The target is a DUF4440 domain-containing protein from Pseudomonas.

Target sequence: MAQNHLFDCGAVFVSKGIVHLCGSPAAAHEIFAPLLERHCCGDFGVAGEEIVETNLAVLAHEGEIRSTYLVSLAEDDQPILMMLTTVVGHHTTRFHLPGE

Starting nanobody, numbered sequentially rather than by an antibody scheme: EVQLVESGGGLVQPGGSLRLSCAASGSTSGVVYMAWYRQAPGKGRELVAGIEDDGSTKYADSVKGRFTISRDNAKNTLYLQMNSLRPEDTAVYYCAFFKLLEDGTNYRLYWGQGTLVTVSS

A model of the two together, with the target as the first chain:
Amino acid sequence: MAQNHLFDCGAVFVSKGIVHLCGSPAAAHEIFAPLLERHCCGDFGVAGEEIVETNLAVLAHEGEIRSTYLVSLAEDDQPILMMLTTVVGHHTTRFHLPGE
Amino acid sequence: EVQLVESGGGLVQPGGSLRLSCAASGSTSGVVYMAWYRQAPGKGRELVAGIEDDGSTKYADSVKGRFTISRDNAKNTLYLQMNSLRPEDTAVYYCAFFKLLEDGTNYRLYWGQGTLVTVSS
């Protein structure tokens, strides 16, 4: 685990919805990799103060750590929301769309 | 599942060459993207080169013309040929495989443990 990571992201999964919106597995990977680093280092994106406080409390307990990011896929497109969710007790992290 | 083991790192002088290998064990059906990343001390991981299942490749600007990514599907092995090495190429190099799972709903990212490349006189 990198020295600045707040938690172990464990096994990492990416939804087909993410890959479809990004256009290809390669494109999804290029978007995903920096977001994973931000997530594991405690940069939870556009999450509000309540979510940040909840995430930090989970580091000492069981639960989910959630990040939400605004991602622009193309110039002039409205940004879309993409999420990273870590389930601490299962040692898994999912990169997914809202509602997935 | 898939396990990845990198090899081929070492100490080399500027201008030298190294060839990194990433051997995959386990089921590699469904792998759609493979890449090399590197992480220098105190920095985040950065993409070095990637290859898609159709053979399309991509390189970071800092390595274009010097590094070549390739794969051997029969051996389930990913390679990175690194030529004209510079001190700024010093890093731990990681391979990554991106696999569509058999449930058809998710992809899983696999990383190796990394192999150290040091470029110094």
């Amino acid at each position: 685990m990198a020295q600045n990571h707040l938690f172990d992201c464990g096994a990492v999964f990416v939804s087909k919805g993410i890959v479809h919106l990004c256009g290809s597995p390669a494109a999804a990977h290029e978007i995903f990799a920096p977001l994973l680093e931000r997530h594991c280092c405690g940069d939870f994106g556009v999450a509000g103060e309540e979510i940040v406080e909840t995430n930090l409390a989970v580091l000492a307990h069981e639960g989910e750590i959630r990040s939400t990011y605004l991602v622009s896929l193309a110039e002039d497109d409205q940004p879309i929301l993409m999420m990273l969710t870590t389930v601490v007790g299962h040692h898994t992290t999912r990169f997914h769309l809202p509602g997935e | 599942e898939v396990q990845l083991v990198e090899s081929g790192g070492g100490l080399v002088q500027p201008g030298g060459s190294l060839r990194l290998s990433c051997a995959a064990s386990g089921s590699t059906s469904g792998v759609v993207y493979m890449a090399w990343y590197r992480q220098a001390p105190g920095k985040g991981r950065e993409l070095v080169a990637g290859i898609e299942d159709d053979g399309s490749t991509k390189y970071a600007d800092s390595v274009k013309g010097r590094f070549t990514i390739s794969r051997d599907n029969a051996k389930n092995t990913l390679y990175l040929q690194m030529n004209s090495l510079r001190p700024e190429d010093t890093a731990v190099y990681y391979c990554a495989f991106f696999k569509l799972l058999e449930d058809g709903t998710n992809y899983r990212l696999y990383w190796g443990q990394g192999t150290l490349v040091t470029v110094s006189s």

All structures and binding effects described here are computed predictions, and none has been measured experimentally.

## Step 1: R108→I

The modeled complex suggests that R108→I, in the binder's CDR3 loop, loosens binding relative to the starting design. The arginine lies against target F13. Isoleucine might seem a suitable partner for that aromatic ring, but the mutant cannot be placed reliably on the target, so its contacts offer no explanation. R108 stays.

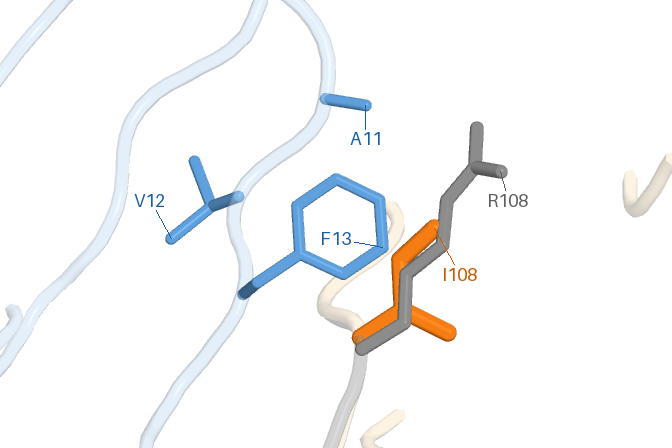
R108→I beside target A11, V12 and F13, with the old side chain in gray, the new one in orange and target residues in blue. These views use one predicted model apiece and draw its polar contacts as dashes; some don't hold up in repeat predictions, and the text doesn't count them.

## Step 2: E52→Y

The mutation is E52→Y in CDR2, and the predicted effect is a looser hold on the target. The glutamate rests against A26 in a target helix, while the tyrosine variant has no dependable pose. A bulky ring may be hard to accommodate so near the helix. The starting design is kept.

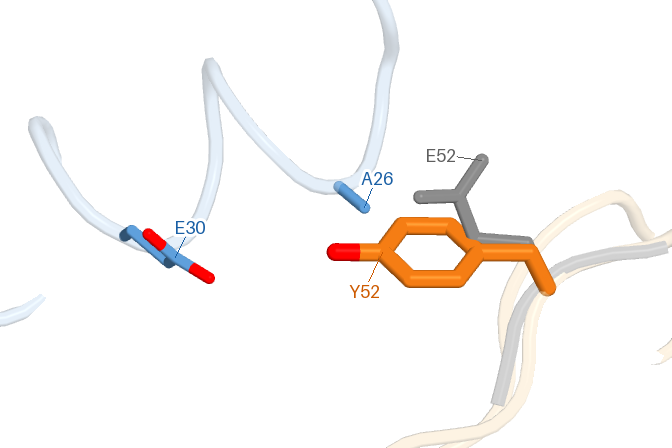
E52→Y near target A26 and E30.

## Step 3: N106→D

After N106→D in CDR3, predicted affinity improves. The asparagine only grazes target V14, S15 and K16. Aspartate settles against target F13 and V14 and forms a salt bridge with target R94, although binder T105 loses a backbone hydrogen bond to target K16.

The two side chains are nearly the same size, so the gain probably comes from placing a negative charge within reach of the arginine. This becomes the best design so far.

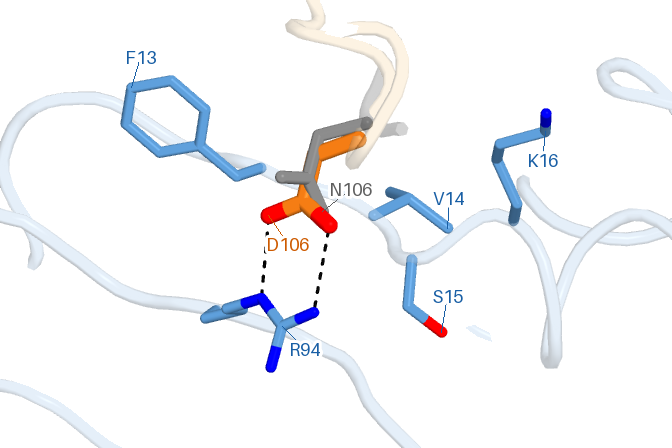
N106→D among target F13, V14, S15, K16 and R94.

## Step 4: Y107→R

The Y107→R variant, altered in CDR3, is predicted to be a far worse binder than the best design so far. The tyrosine lies against target K16 and V19 while its backbone hydrogen-bonds to that of target V14. With arginine, no reliable pose emerges. Plausibly, the ring is needed to cover V19, and a positive charge is unwelcome beside K16. The mutation is dropped.

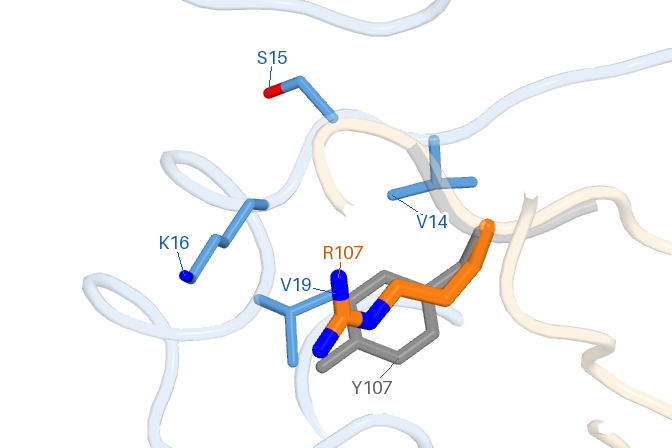
Y107→R with target V14, S15, K16 and V19.

## Step 5: Y33→A

In silico, the affinity of the Y33→A variant declines relative to the best design so far. This CDR1 tyrosine contacts target A26, whereas alanine touches target P25. Elsewhere, binder E52 gains a hydrogen bond to target S24, binder T105 regains its bond to target K16, and binder Y107 reaches target P25. These additions apparently do not make up for the missing ring, and Y33 stays.

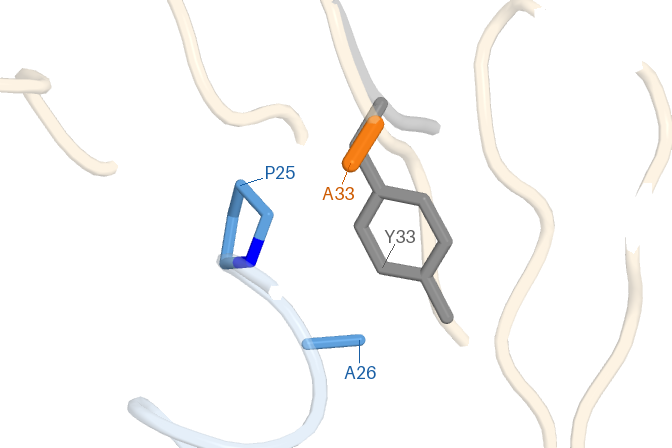
Y33→A next to target P25 and A26.

## Step 6: K58→R

Modeling suggests that K58→R in CDR2 tightens binding. The lysine pairs with target E30 in the starting model but has no persistent contact in the best design so far. Arginine lies along target A26 and E30 and forms a salt bridge with the latter, while binder F98 picks up target V19.

The longer reach and broad guanidinium group of arginine may make the charge pair easier to maintain. R58 is carried forward with D106.

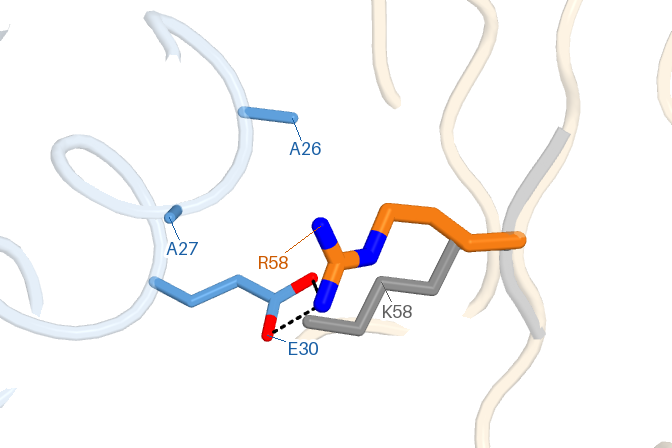
K58→R by target A26, A27 and E30, with the old binder laid onto the new pose.

## Step 7: Y33→F

With Y33→F, the binder's computed hold on the target is looser. In the best design so far, the tyrosine touches target A26 and H29; phenylalanine keeps only A26. Binder E52 also parts from target A26, and binder F98 from target V19. Since only a hydroxyl is removed, that group may help seat the ring in this setting. Tyrosine is retained.

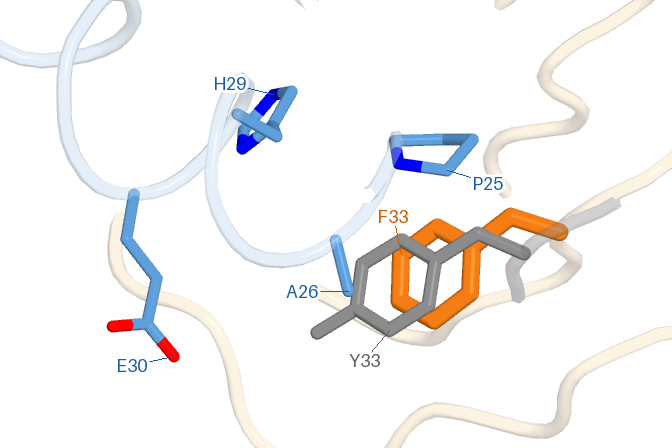
Y33→F with target P25, A26, H29 and E30.

## Step 8: Y33→F and R108→A

After Y33→F and R108→A together, expected affinity is reduced. The contacts lost with Y33→F alone are lost again, while binder A108 still reaches target F13, as the arginine does. Because Y33→F is unfavorable by itself, the result says little about the alanine. Neither mutation is kept.

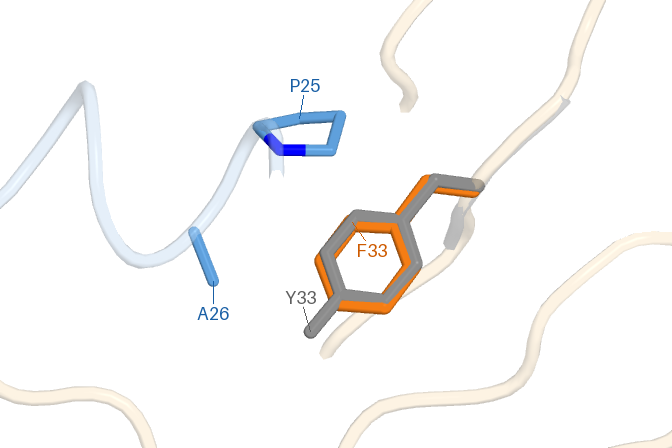
Y33→F near target P25 and A26, with the old binder superposed on the new pose.

## Step 9: R58→K and F98→L

The variant combining R58→K with F98→L in CDR3 is modeled as about as good a binder as the best design so far. Lysine keeps the salt bridge to target E30 but leaves target A26. Binder F98 touches target V14, V19, P25 and H29, whereas leucine touches target P25 and F32.

Given the earlier advantage of arginine, leucine may be compensating for its loss, but the two effects cannot be separated. R58 and F98 remain.

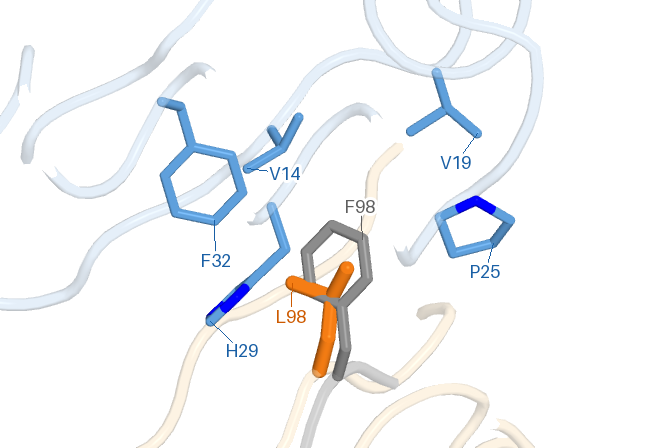
F98→L among target V14, V19, P25, H29 and F32.

## Step 10: A96→I and D106→P

With A96→I and D106→P, both in CDR3, computed affinity declines. Isoleucine makes fuller contact with target H29 than alanine does, and binder W111 gains contact with target V12. Proline touches target F13 but gives up the aspartate's contact with target V14 and its salt bridge to target R94. The lost charge pair is a likely cause, though neither mutation is tested alone. Both are discarded.

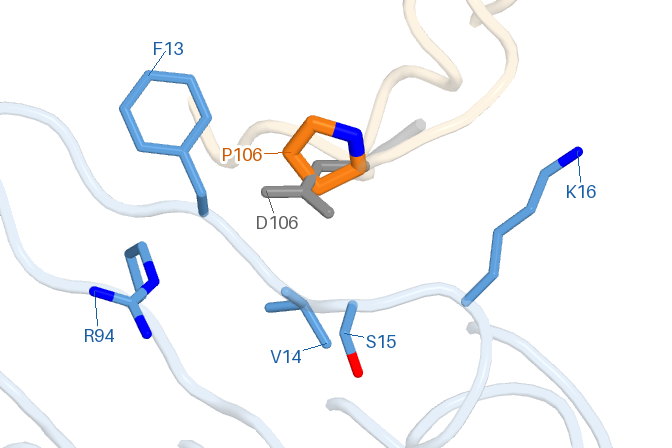
D106→P with target F13, V14, S15, K16 and R94.

## Step 11: R58→Y and D106→S

The model suggests that R58→Y with D106→S greatly loosens binding. Tyrosine finds no stable partner, and serine merely brushes target V14, S15 and K16, so the salt bridges to target E30 and R94 both disappear. Binder Y33 replaces binder V32 against target P25, and binder F98 loses target V19. Neutral polar groups appear to be poor substitutes for these charges, although the share of each is unknown. The pair is rejected.

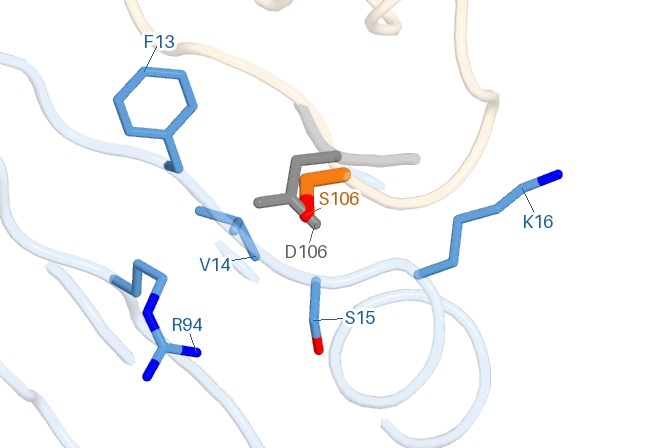
D106→S beside target F13, V14, S15, K16 and R94.

## Step 12: R108→K

The mutation R108→K leaves the predicted hold about the same. Lysine lies against target F13 just as arginine does. Both offer a long aliphatic stem with a positive tip, which suggests that the guanidinium group itself is not required. The best design so far keeps R108.

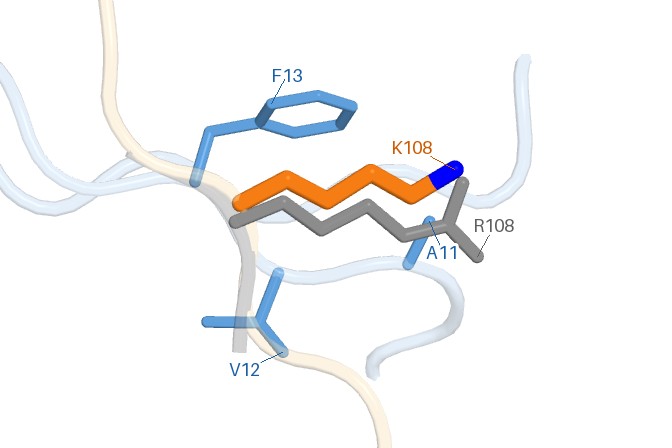
R108→K alongside target A11, V12 and F13.

## Step 13: V32→I and R108→I

After V32→I in CDR1 together with R108→I, modeled affinity is sharply reduced. Binder position 32 still touches target P25, and position 108 still touches target F13. Binder F98 loses target V19, but this hardly explains so large a drop. R108→I is also unfavorable alone in the starting design, so it probably contributes. Neither mutation is adopted.

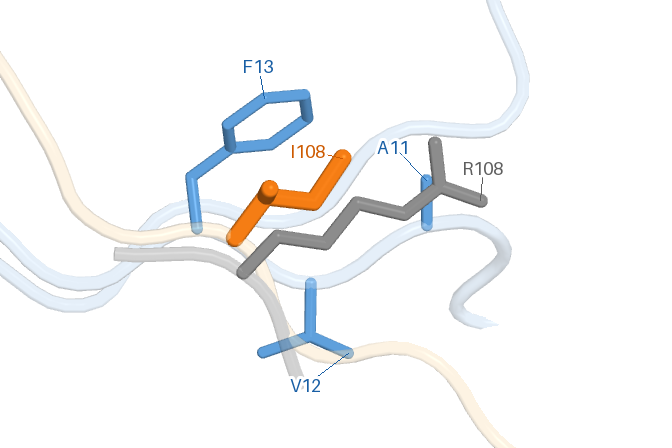
R108→I with target A11, V12 and F13.

## Step 14: L109→V

The CDR3 variant L109→V is expected to bind about as well as the best design so far. Like leucine, valine makes a backbone hydrogen bond with target V12 and contacts target V12, H29 and F32. The extra length of leucine seems dispensable, but with no clear gain L109 stays.

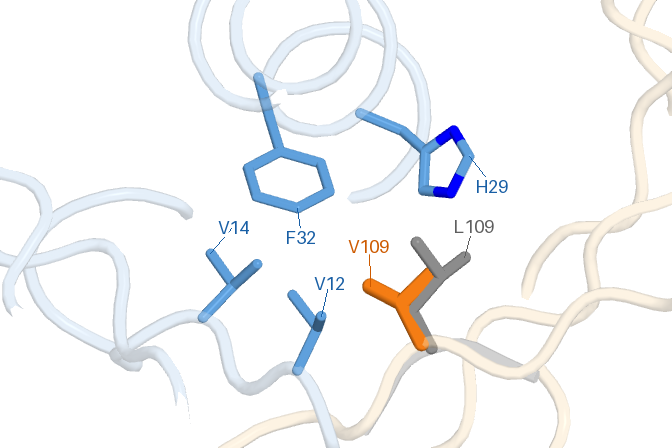
L109→V among target V12, V14, H29 and F32.

## Step 15: Y33→F and F98→L

In silico, the variant with Y33→F and F98→L is on par with the best design so far. Here F33 preserves the tyrosine's contacts with target A26 and H29. L98 retains target P25 and H29 while giving up target V14 and V19.

Since Y33→F alone is unfavorable, F98→L appears to offset its cost, perhaps by giving the ring room to settle against the helix. The pair is not carried forward.

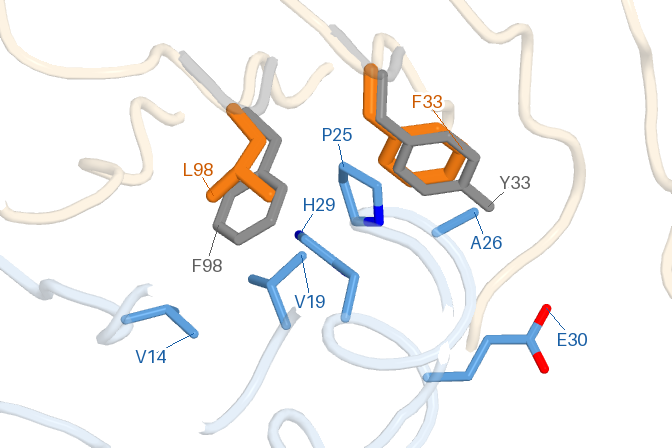
F98→L and Y33→F with target V14, V19, P25, A26, H29 and E30.

## Step 16: L109→P

The modeled complex suggests that L109→P loosens binding severely. Proline has no amide hydrogen to donate, and the leucine's backbone bond to target V12 vanishes along with its contacts to target H29 and F32. Only a glancing touch on V12 remains.

The binder also shifts. Its Y37 trades a hydrogen bond to target H29 for one to the backbone of target A26, its Y33 gains target S24 and P25, and its V32 and E52 lose their partners. Broken pairing with the target strand is the likely origin, and the mutation is dropped.

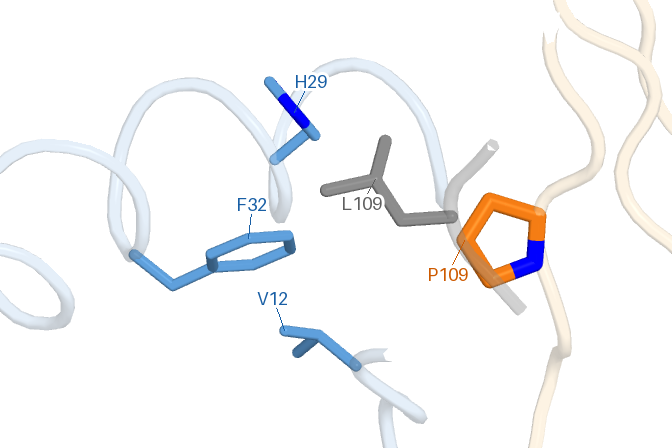
L109→P near target V12, H29 and F32.

## Step 17: Y107→F and L109→A

The mutations are Y107→F and L109→A, and the predicted hold is much tighter. The backbone bonds to target V14 and V12 both survive. Phenylalanine keeps the tyrosine's contacts with target K16 and V19 and adds target P25. Alanine stays against target V12 and F32 but releases target H29.

In the binder's framework, Y37 gains a hydrogen bond to the backbone of target H29, and R45 forms a salt bridge with target E37. The trimmed side chains may let the framework sit closer to the helix, though neither mutation can be credited alone. Both are carried forward.

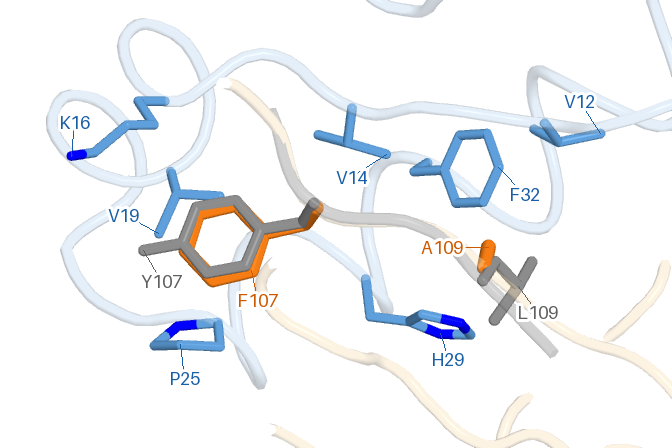
Y107→F and L109→A among target V12, V14, K16, V19, P25, H29 and F32.

## Step 18: E52→A

After E52→A, predicted affinity is essentially unchanged. Alanine lacks the glutamate's contact with target A26, and binder R58 loses touch with that residue too. These contacts seem to contribute little, so the earlier penalty for tyrosine more likely reflects added bulk than lost charge. E52 is retained.

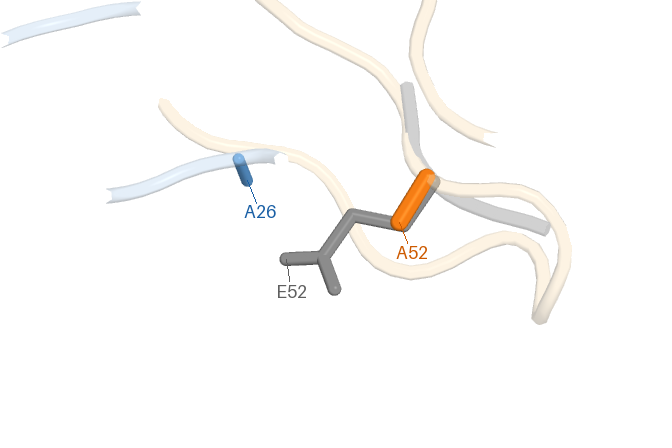
E52→A next to target A26.

## What the predictions favor

The best design overall carries K58→R, N106→D, Y107→F and L109→A, and is predicted to bind far better than the starting nanobody.

Final sequence: EVQLVESGGGLVQPGGSLRLSCAASGSTSGVVYMAWYRQAPGKGRELVAGIEDDGSTRYADSVKGRFTISRDNAKNTLYLQMNSLRPEDTAVYYCAFFKLLEDGTDFRAYWGQGTLVTVSS

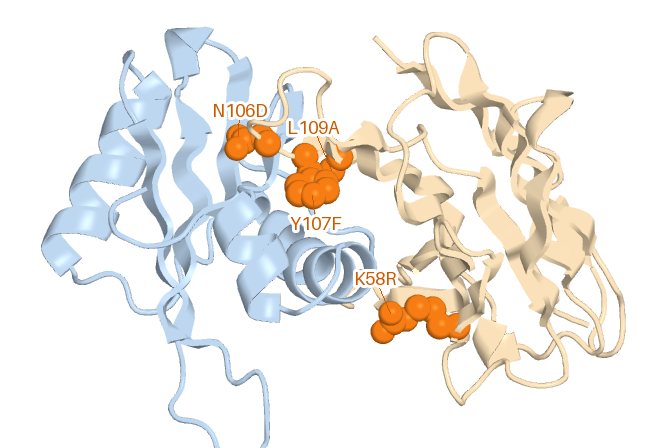
The final complex, with the target in pale blue, the binder in pale orange and side chains that differ from the start as orange spheres.

The predictions favor a binder whose CDR3 pairs with the target strand, backbone to backbone, from positions 107 and 109 to target V14 and V12. The best combination tried is phenylalanine at 107, covering target V19 and P25, with a small alanine at 109. Nearby, binder position 108 suits a long, basic side chain against target F13, and position 98 suits a hydrophobic one such as phenylalanine or leucine.

Complementary charges flank this core, with binder D106 facing target R94, binder R58 facing target E30 and, in the final model, binder R45 facing target E37. Binder Y33 and Y37 lie along the target helix around H29, although the roles of Y37 and R45 rest on modeled contacts alone.

In the binder, the predictions argue against proline at 109, arginine at 107, isoleucine at 108 and a bulky ring at 52. They also disfavor trimming Y33 on its own and giving up the charges at 58 and 106.